Redesigning a minibinder against a putative PIN family toxin

The target, a putative PIN family toxin component of a toxin-antitoxin system: MKIVLDTNVLVSAFISKQGQPAAVLDLAVTFPEIELILSQPILDEFKGVISRREVRERFGYSTKRIDQFVTTIRDASTTVEVKSDFKVIKEDPKDNFIVNTAVDGEAEFLISGDRHLRRLKRFKKVRIVSPRTMLGIIGDRFQELVISKDLE

The starting binder, 65 residues long: MSREKEFSERMIKFFKPLAREIMEKHGMSKEELEEMFEEQFERLEDGDATERYVYEIFLVALDRL

Predicted complex (target, then binder):
């Protein structure tokens, strides 16, 4: 299963270790059948947000933690070049690289909390779901894996 | 039943309710489900390491219910 996390889901996963975004990322890092798709634009936006002094001071993390997290997600991901130029998000056109990453990476899911993206529900072959919904889908697949042996 | 593999607390927290759902759906006790998973794990052929890993973390999660 190929997934893309939007920038805000990545930021939430970094900041809140006990949240649903962090659980999605931990599953993707841990299980090879969950392939995390990344692109340089997503990584650059993530780094830009979490490197801001006001954000670092509010949530109390070091630049060393930023570098460690970036290394972890890069090592656990497949990086794709964004070649598509679909203009799906009209309200915030600078975020179209997220959808285009998902298309060019052939992702099955785009995990987003953005209501504009989630209202689409799907773009081409990409399903747009919340972190909560993604955890449910992953959970169902793991249950099916162990139950496929027939409970008789 | 002791599992020495280290799983993160987030991973265990994710699998605990999944194990409960299986127990409820099939009317099984924790001990019955543990025994079933152990038997299925022992019958796994050499192959996809992911399936072994999923059984191992389910067993850790069951132990911590």
């Amino acid at each position: 299963m190929k997934i893309v996390l939007d920038t805000n889901v990545l930021v939430s996963a970094f900041i809140s270790k006990q949240g649903q975004p962090a659980a999605v990322l931990d599953l993707a890092v841990t299980f090879p059948e969950i392939e995390l798709i990344l692109s340089q634009p997503i990584l650059d936006e993530f780094k830009g947000v979490i490197s801001r002094r006001e954000v670092r001071e509010r949530f109390g993390y070091s630049t060393k933690r930023i570098d460690q997290f970036v290394t972890t997600i890069r090592d656990a991901s497949t990086t794709v070049e964004v070649k598509s130029d679909f203009k799906v998000i009209k309200e915030d056109p600078k975020d179209n690289f997220i959808v285009n990453t998902a298309v060019d990476g052939e992702a099955e899911f785009l995990i987003s909390g953005d209501r504009h993206l989630r209202r689409l529900k799907r773009f081409k072959k990409v399903r747009i779901v919340s972190p909560r919904t993604m955890l449910g889908i992953i959970g169902d697949r793991f249950q099916e894996l162990v139950i496929s042996k027939d409970l008789e | 039943m002791s599992r020495e593999k280290e799983f993160s607390e987030r991973m265990i927290k994710f699998f605990k309710p999944l194990a409960r759902e299986i127990m409820e759906k099939h009317g099984m006790s924790k001990e019955e489900l543990e025994e079933m998973f152990e038997e299925q794990f022992e019958r796994l052929e050499d192959g996809d390491a992911t399936e072994r890993y999923v059984y191992e973390i389910f067993l850790v999660a069951l132990d911590r219910l």

The site spanned two stretches of the target. One ran from Lys17 to Glu33, with polar residues flanking Leu27 and Phe31. The other ran from Leu135 to Glu152 and was largely hydrophobic. All structures and outcomes here were computed predictions, with no experimental check. Each mutant was built on, and compared with, the best design up to that point, called the working design.

1. S8A, I22Y and L44E made binding far less likely, by the model. Binder Ser8 had hydrogen bonded to target Asp26, Ile22 had rested against target Gln143 and Ile147, and Leu44 had only grazed the site. The mutant could not be placed reliably, so the cause stayed unclear.

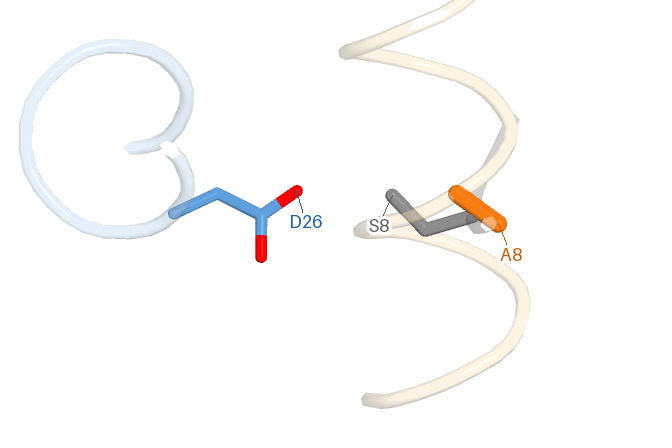
S8A overlaid on the earlier pose near target Asp26, with the old side chain gray, the new one orange and the target blue. The close-ups each come from a single predicted structure, whose polar contacts are dashed; some don't hold up in repeat predictions, and the text doesn't count them.

2. With S2E, M36Y and Y53V, the model rated binding more likely, and this became the working design. Tyr36 kept methionine's contact with target Leu151 and added a hydrogen bond to the Ser148 backbone, plausibly a benefit of its hydroxyl. Binder Tyr55 also gained one, to the target's Val146 backbone. Val53 kept target Phe31 but lost Thr30, while position 2 stayed out of the interface.

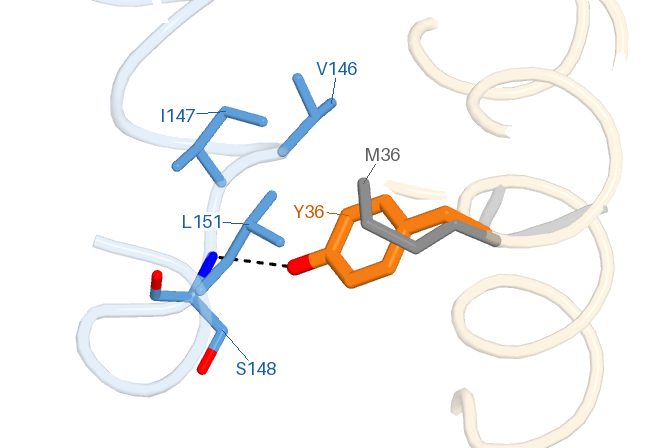
M36Y with target Val146, Ile147, Ser148 and Leu151.

3. F15I, Y36L and V54I sharply lowered the predicted chance of binding, leaving no dependable complex. Binder Phe15 and Val54 had both touched target Phe31 and Phe142, so reshaping them may have spoiled a close fit. Leucine at 36 also lacked tyrosine's hydroxyl.

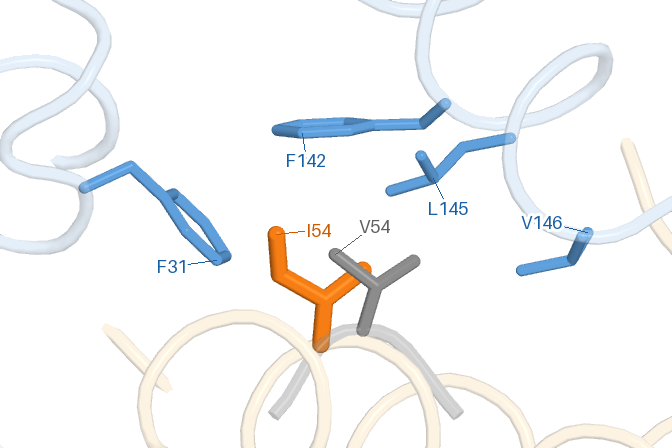
V54I overlaid on the earlier pose, with target Phe31, Phe142, Leu145 and Val146.

4. K5R, H26Y and E51K gave a mutant more likely to bind, by the model, and all three were kept. Like histidine, Tyr26 touched target Leu151 and Glu152, but the longer side chain also reached Ile147 and hydrogen bonded to Glu152, which may explain the gain. Position 51 still met target Leu145, and position 5 made no lasting contact.

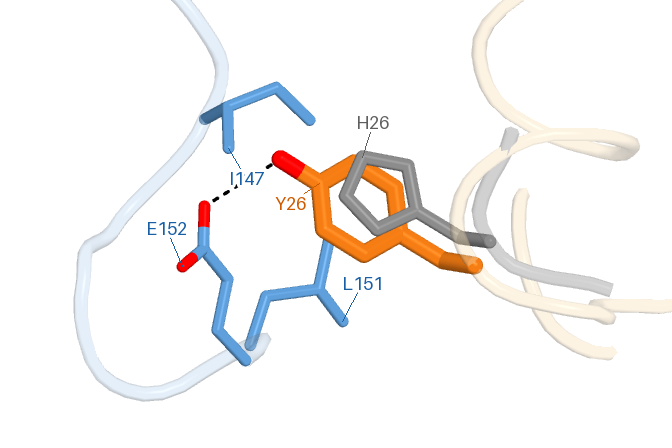
H26Y with target Ile147, Leu151 and Glu152.

5. After R10H, K51L and F58L, binding looked far less likely to the model. His10 lost arginine's salt bridge to target Asp26, while Leu51 still met target Leu145. Leu58 kept target Val146 but lost Phe142, and the hydrogen bonds from binder Leu18 and Glu21 to target Gln143 disappeared. Removing the ring at 58 may have loosened that whole patch.

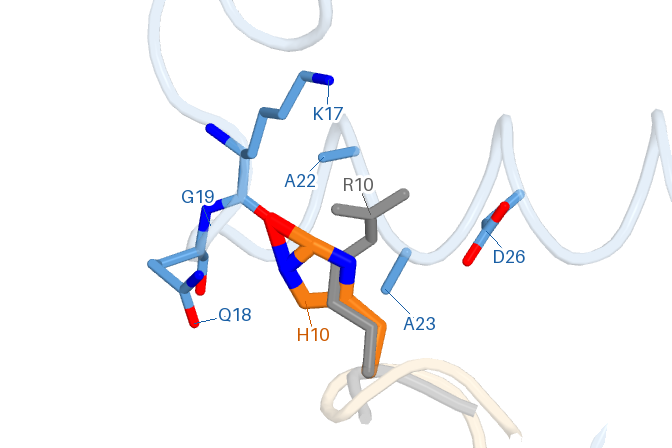
R10H with target Lys17, Gln18, Ala22 and Asp26.

6. R10K, M11L and K51I left the modelled likelihood of binding about the same and were not kept. Lys10, still positive, preserved the salt bridge to target Asp26 and the hydrogen bond to the Lys17 backbone. Leu11 traded target Asp26 and Phe31 for Leu27, and Ile51 stayed against target Leu145.

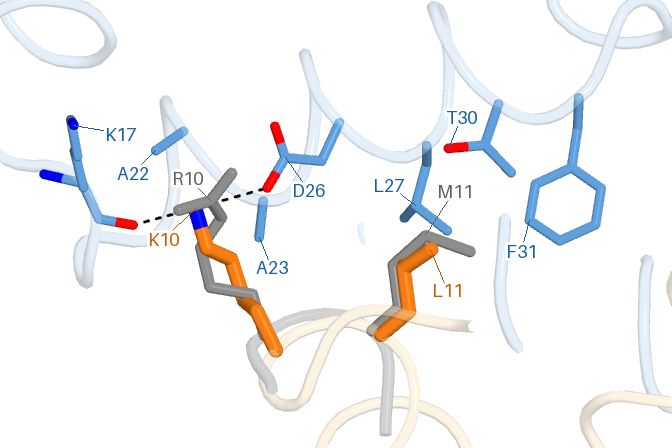
R10K and M11L with target Lys17, Asp26, Leu27, Thr30 and Phe31.

7. The model judged the L18G, E21N and Y36K mutant far less likely to bind. Gly18 and Asn21 only brushed target Gln143, where both predecessors had made hydrogen bonds, and Lys36 lost the bond to target Ser148. Glycine offered no side chain to cover target Gly139 and may also have destabilized the binder's first helix.

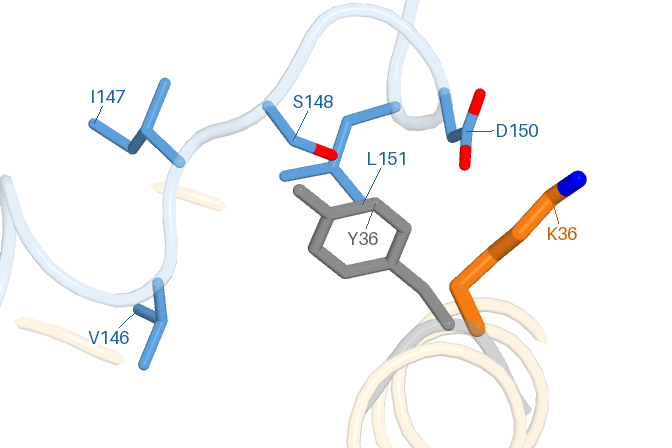
Y36K with target Ser148, Asp150 and Leu151.

8. F15M, L18F and F58Y reduced the predicted likelihood of binding. Met15 still touched target Phe142, but Tyr58 no longer did. Phe18 kept target Gly139 and lost Gln143, which also lost its hydrogen bond to binder Glu21. The larger side chains at 18 and 58 perhaps fitted poorly against this target helix.

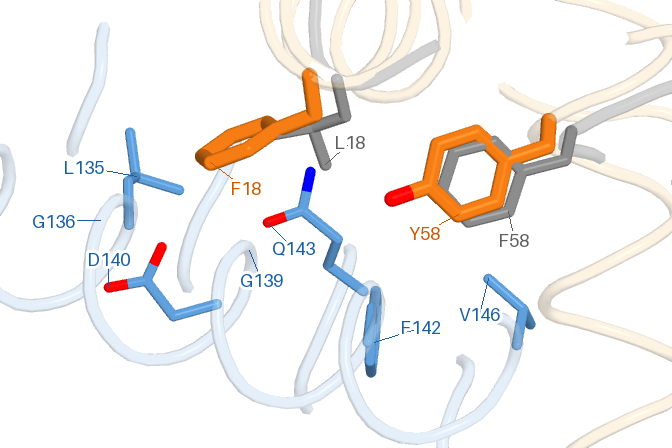
L18F and F58Y with target Gly139, Phe142, Gln143 and Val146.

9. With R10Y, F14Y and T50V, binding was less likely, by the model. Tyr14 gained hydrogen bonds to the target backbone at Leu135 and Gly139 but lost contact with Ile138. Tyr10 gave up the salt bridge, and Val50, lacking threonine's hydroxyl, lost its hydrogen bond to target Glu33. The new bonds apparently did not offset the losses.

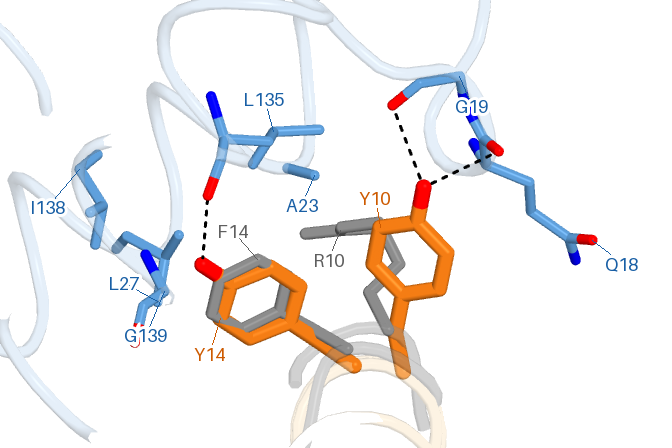
F14Y and R10Y with target Gln18, Ala23, Leu135, Ile138 and Gly139.

10. E21Y, M28A and F58Y came out far less likely to bind in the prediction. Tyr21 touched target Gln143 without glutamate's hydrogen bond, and the short Ala28 no longer reached target Leu151. Tyr58 again lost target Phe142, suggesting that a hydroxyl was unwelcome in that nonpolar spot.

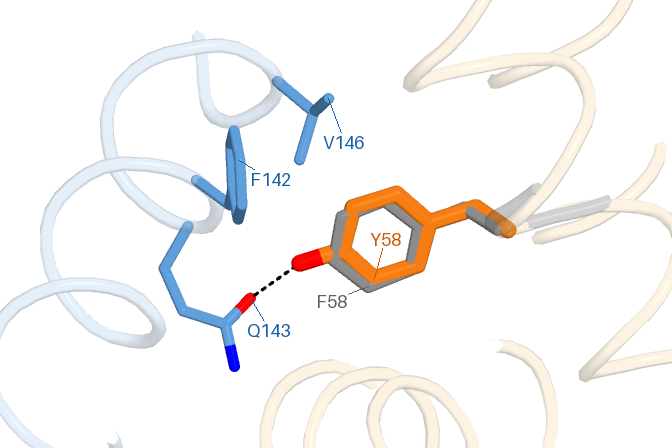
F58Y with target Phe142, Gln143 and Val146.

11. For F15L, Y36W and Y55I, the modelled chance of binding fell steeply. No trustworthy arrangement emerged, so only the old contacts offered clues. Binder Phe15 had touched target Phe142, and the two tyrosines had hydrogen bonded to the target backbone at Ser148 and Val146.

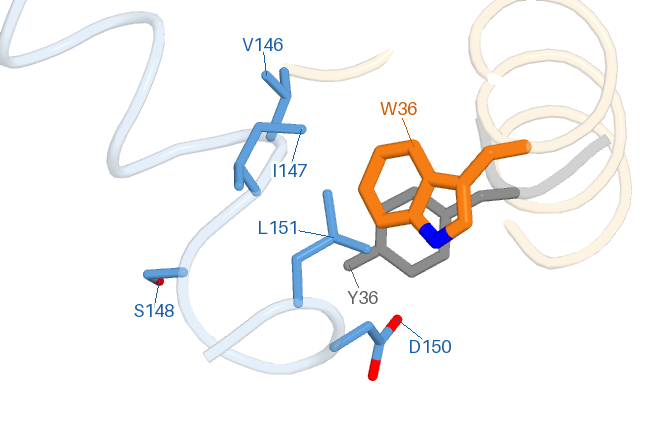
Y36W with target Val146, Ser148 and Leu151.

12. R10Y, Y36F and F58P made the design far less likely to bind, and the model could not settle on a complex. Proline was the natural suspect, since it removed the ring that had met target Phe142 and Val146 and probably distorted the binder's third helix. The other changes could also have contributed.

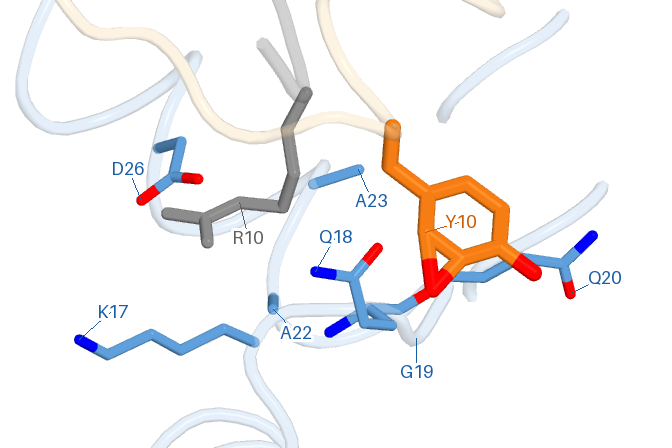
R10Y with target Lys17, Gln18, Ala22 and Asp26.

13. The R10E, Y36F and Y55L mutant was about as likely to bind, by the model, and the working design stayed. Glu10 put a negative charge near target Asp26, while Phe36 and Leu55 stayed in contact but lost their hydrogen bonds to the target backbone. A new bond from binder Gln40 to the target's Val146 backbone may have compensated. Neither the salt bridge nor those hydroxyls seemed essential.

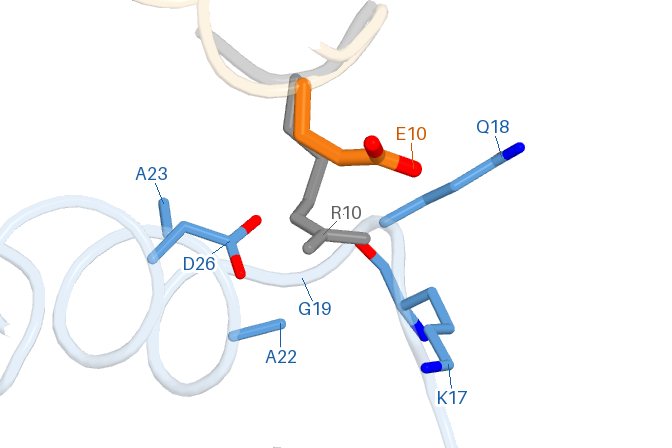
R10E with target Lys17, Gln18 and Asp26.

14. F14N, F15Y and F58L left binding far less likely in the model, with no reliable placement. Binder Phe14 had nestled among target Leu27, Leu135, Ile138, Gly139 and Phe142, a greasy pocket probably ill suited to a small, polar asparagine. The other two phenylalanines had also met target Phe142, so blame could not be divided.

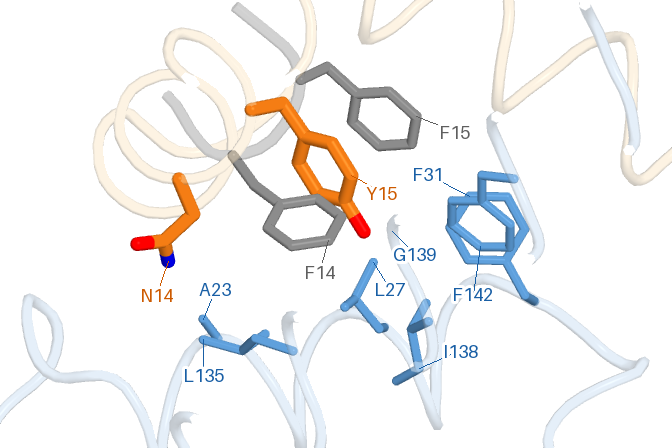
F14N and F15Y with target Leu27, Phe31, Leu135, Ile138 and Phe142.

15. M11I and I57A made binding far more likely, by the model, and both were carried forward. Ile11 touched target Asp26, Thr30 and Phe31, as methionine had. Ala57 met target Phe31, although the larger isoleucine had made no consistent contact. Binder Phe7 gained target Thr30 and Phe31, while binder Phe14 lost target Phe142. Trimming bulk may have let the binder settle closer around Phe31, but neither change was tested alone.

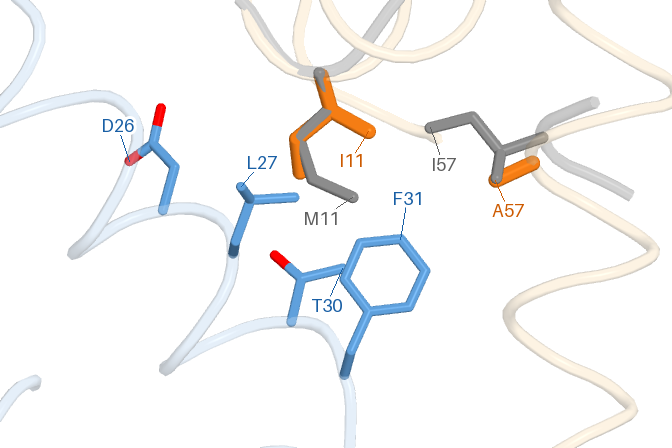
M11I and I57A with target Asp26, Leu27, Thr30 and Phe31.

16. With I22S, M28L and Y55W, the predicted likelihood of binding dropped a long way. Ser22 replaced isoleucine's packing against target Gln143 and Ile147 with a hydrogen bond to Gln143, perhaps a poor trade. Leu28 kept target Leu151. Trp55 still touched target Val146 but lost the backbone bond, and its bulk may have hurt, given that leucine had been tolerated there.

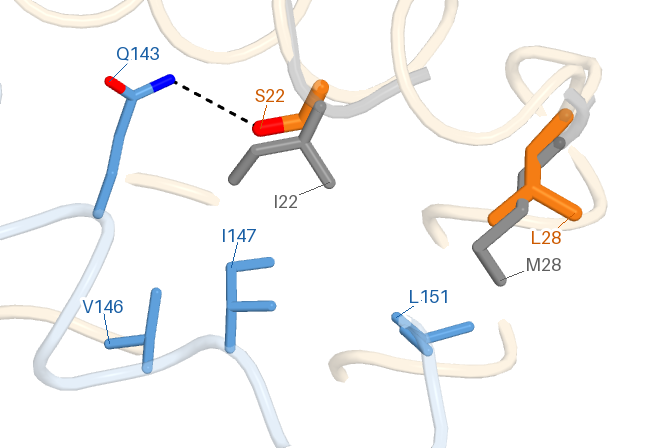
I22S and M28L with target Gln143, Ile147 and Leu151.

17. R10M, A49E and R52A made little difference to the modelled chance of binding and were not kept. Met10 lay against target Ala23 and Asp26 without arginine's salt bridge or hydrogen bond, again suggesting that these were dispensable. Positions 49 and 52 had no regular target contact before or after.

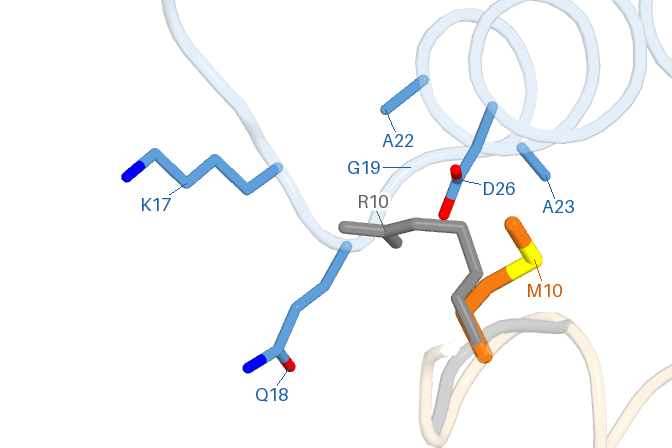
R10M with target Lys17, Ala23 and Asp26.

The best design overall was mutant 15, which carried S2E, K5R, M11I, H26Y, M36Y, E51K, Y53V and I57A. By the model, it was far more likely to bind than the start, and its interface was predicted with confidence.

Its sequence: MEREREFSERIIKFFKPLAREIMEKYGMSKEELEEYFEEQFERLEDGDATKRVVYEAFLVALDRL

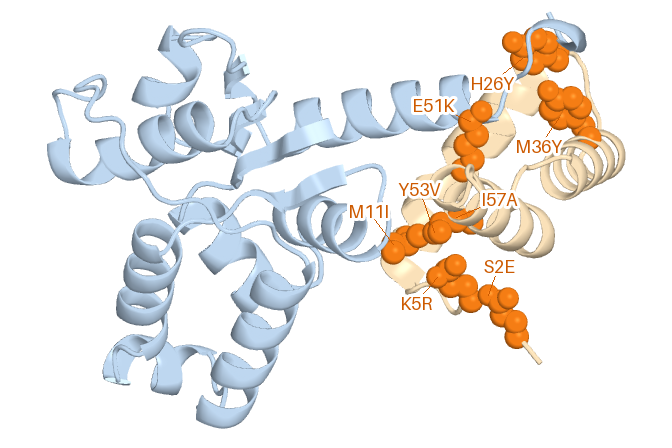
The final complex, with the target pale blue, the binder pale orange and side chains that differ from the start as orange spheres.

Because changes always came in groups, the preferences at single positions were inferred. The predictions favored a hydrophobic core with phenylalanine at binder positions 14, 15 and 58, facing target Leu27, Phe31, Leu135, Phe142 and Val146. Every mutant that altered one of these rings fared worse. Around target Phe31, they favored compact nonpolar side chains: binder Ile11, Val53, Val54 and Ala57.

Against target Gln143, the model preferred binder Leu18 and Ile22 for packing and Glu21 for a hydrogen bond. Along the target's tail, from Val146 to Glu152, it favored binder Met28 and tyrosines at 26, 36 and 55, though Phe36 and Leu55 were tolerated together. Binder positions 10 and 51 accepted varied chemistry. The predictions argued against glycine or proline in the interface helices, hydroxyls on the core rings, tryptophan at 36 or 55, and small or polar replacements at 14, 18 and 22.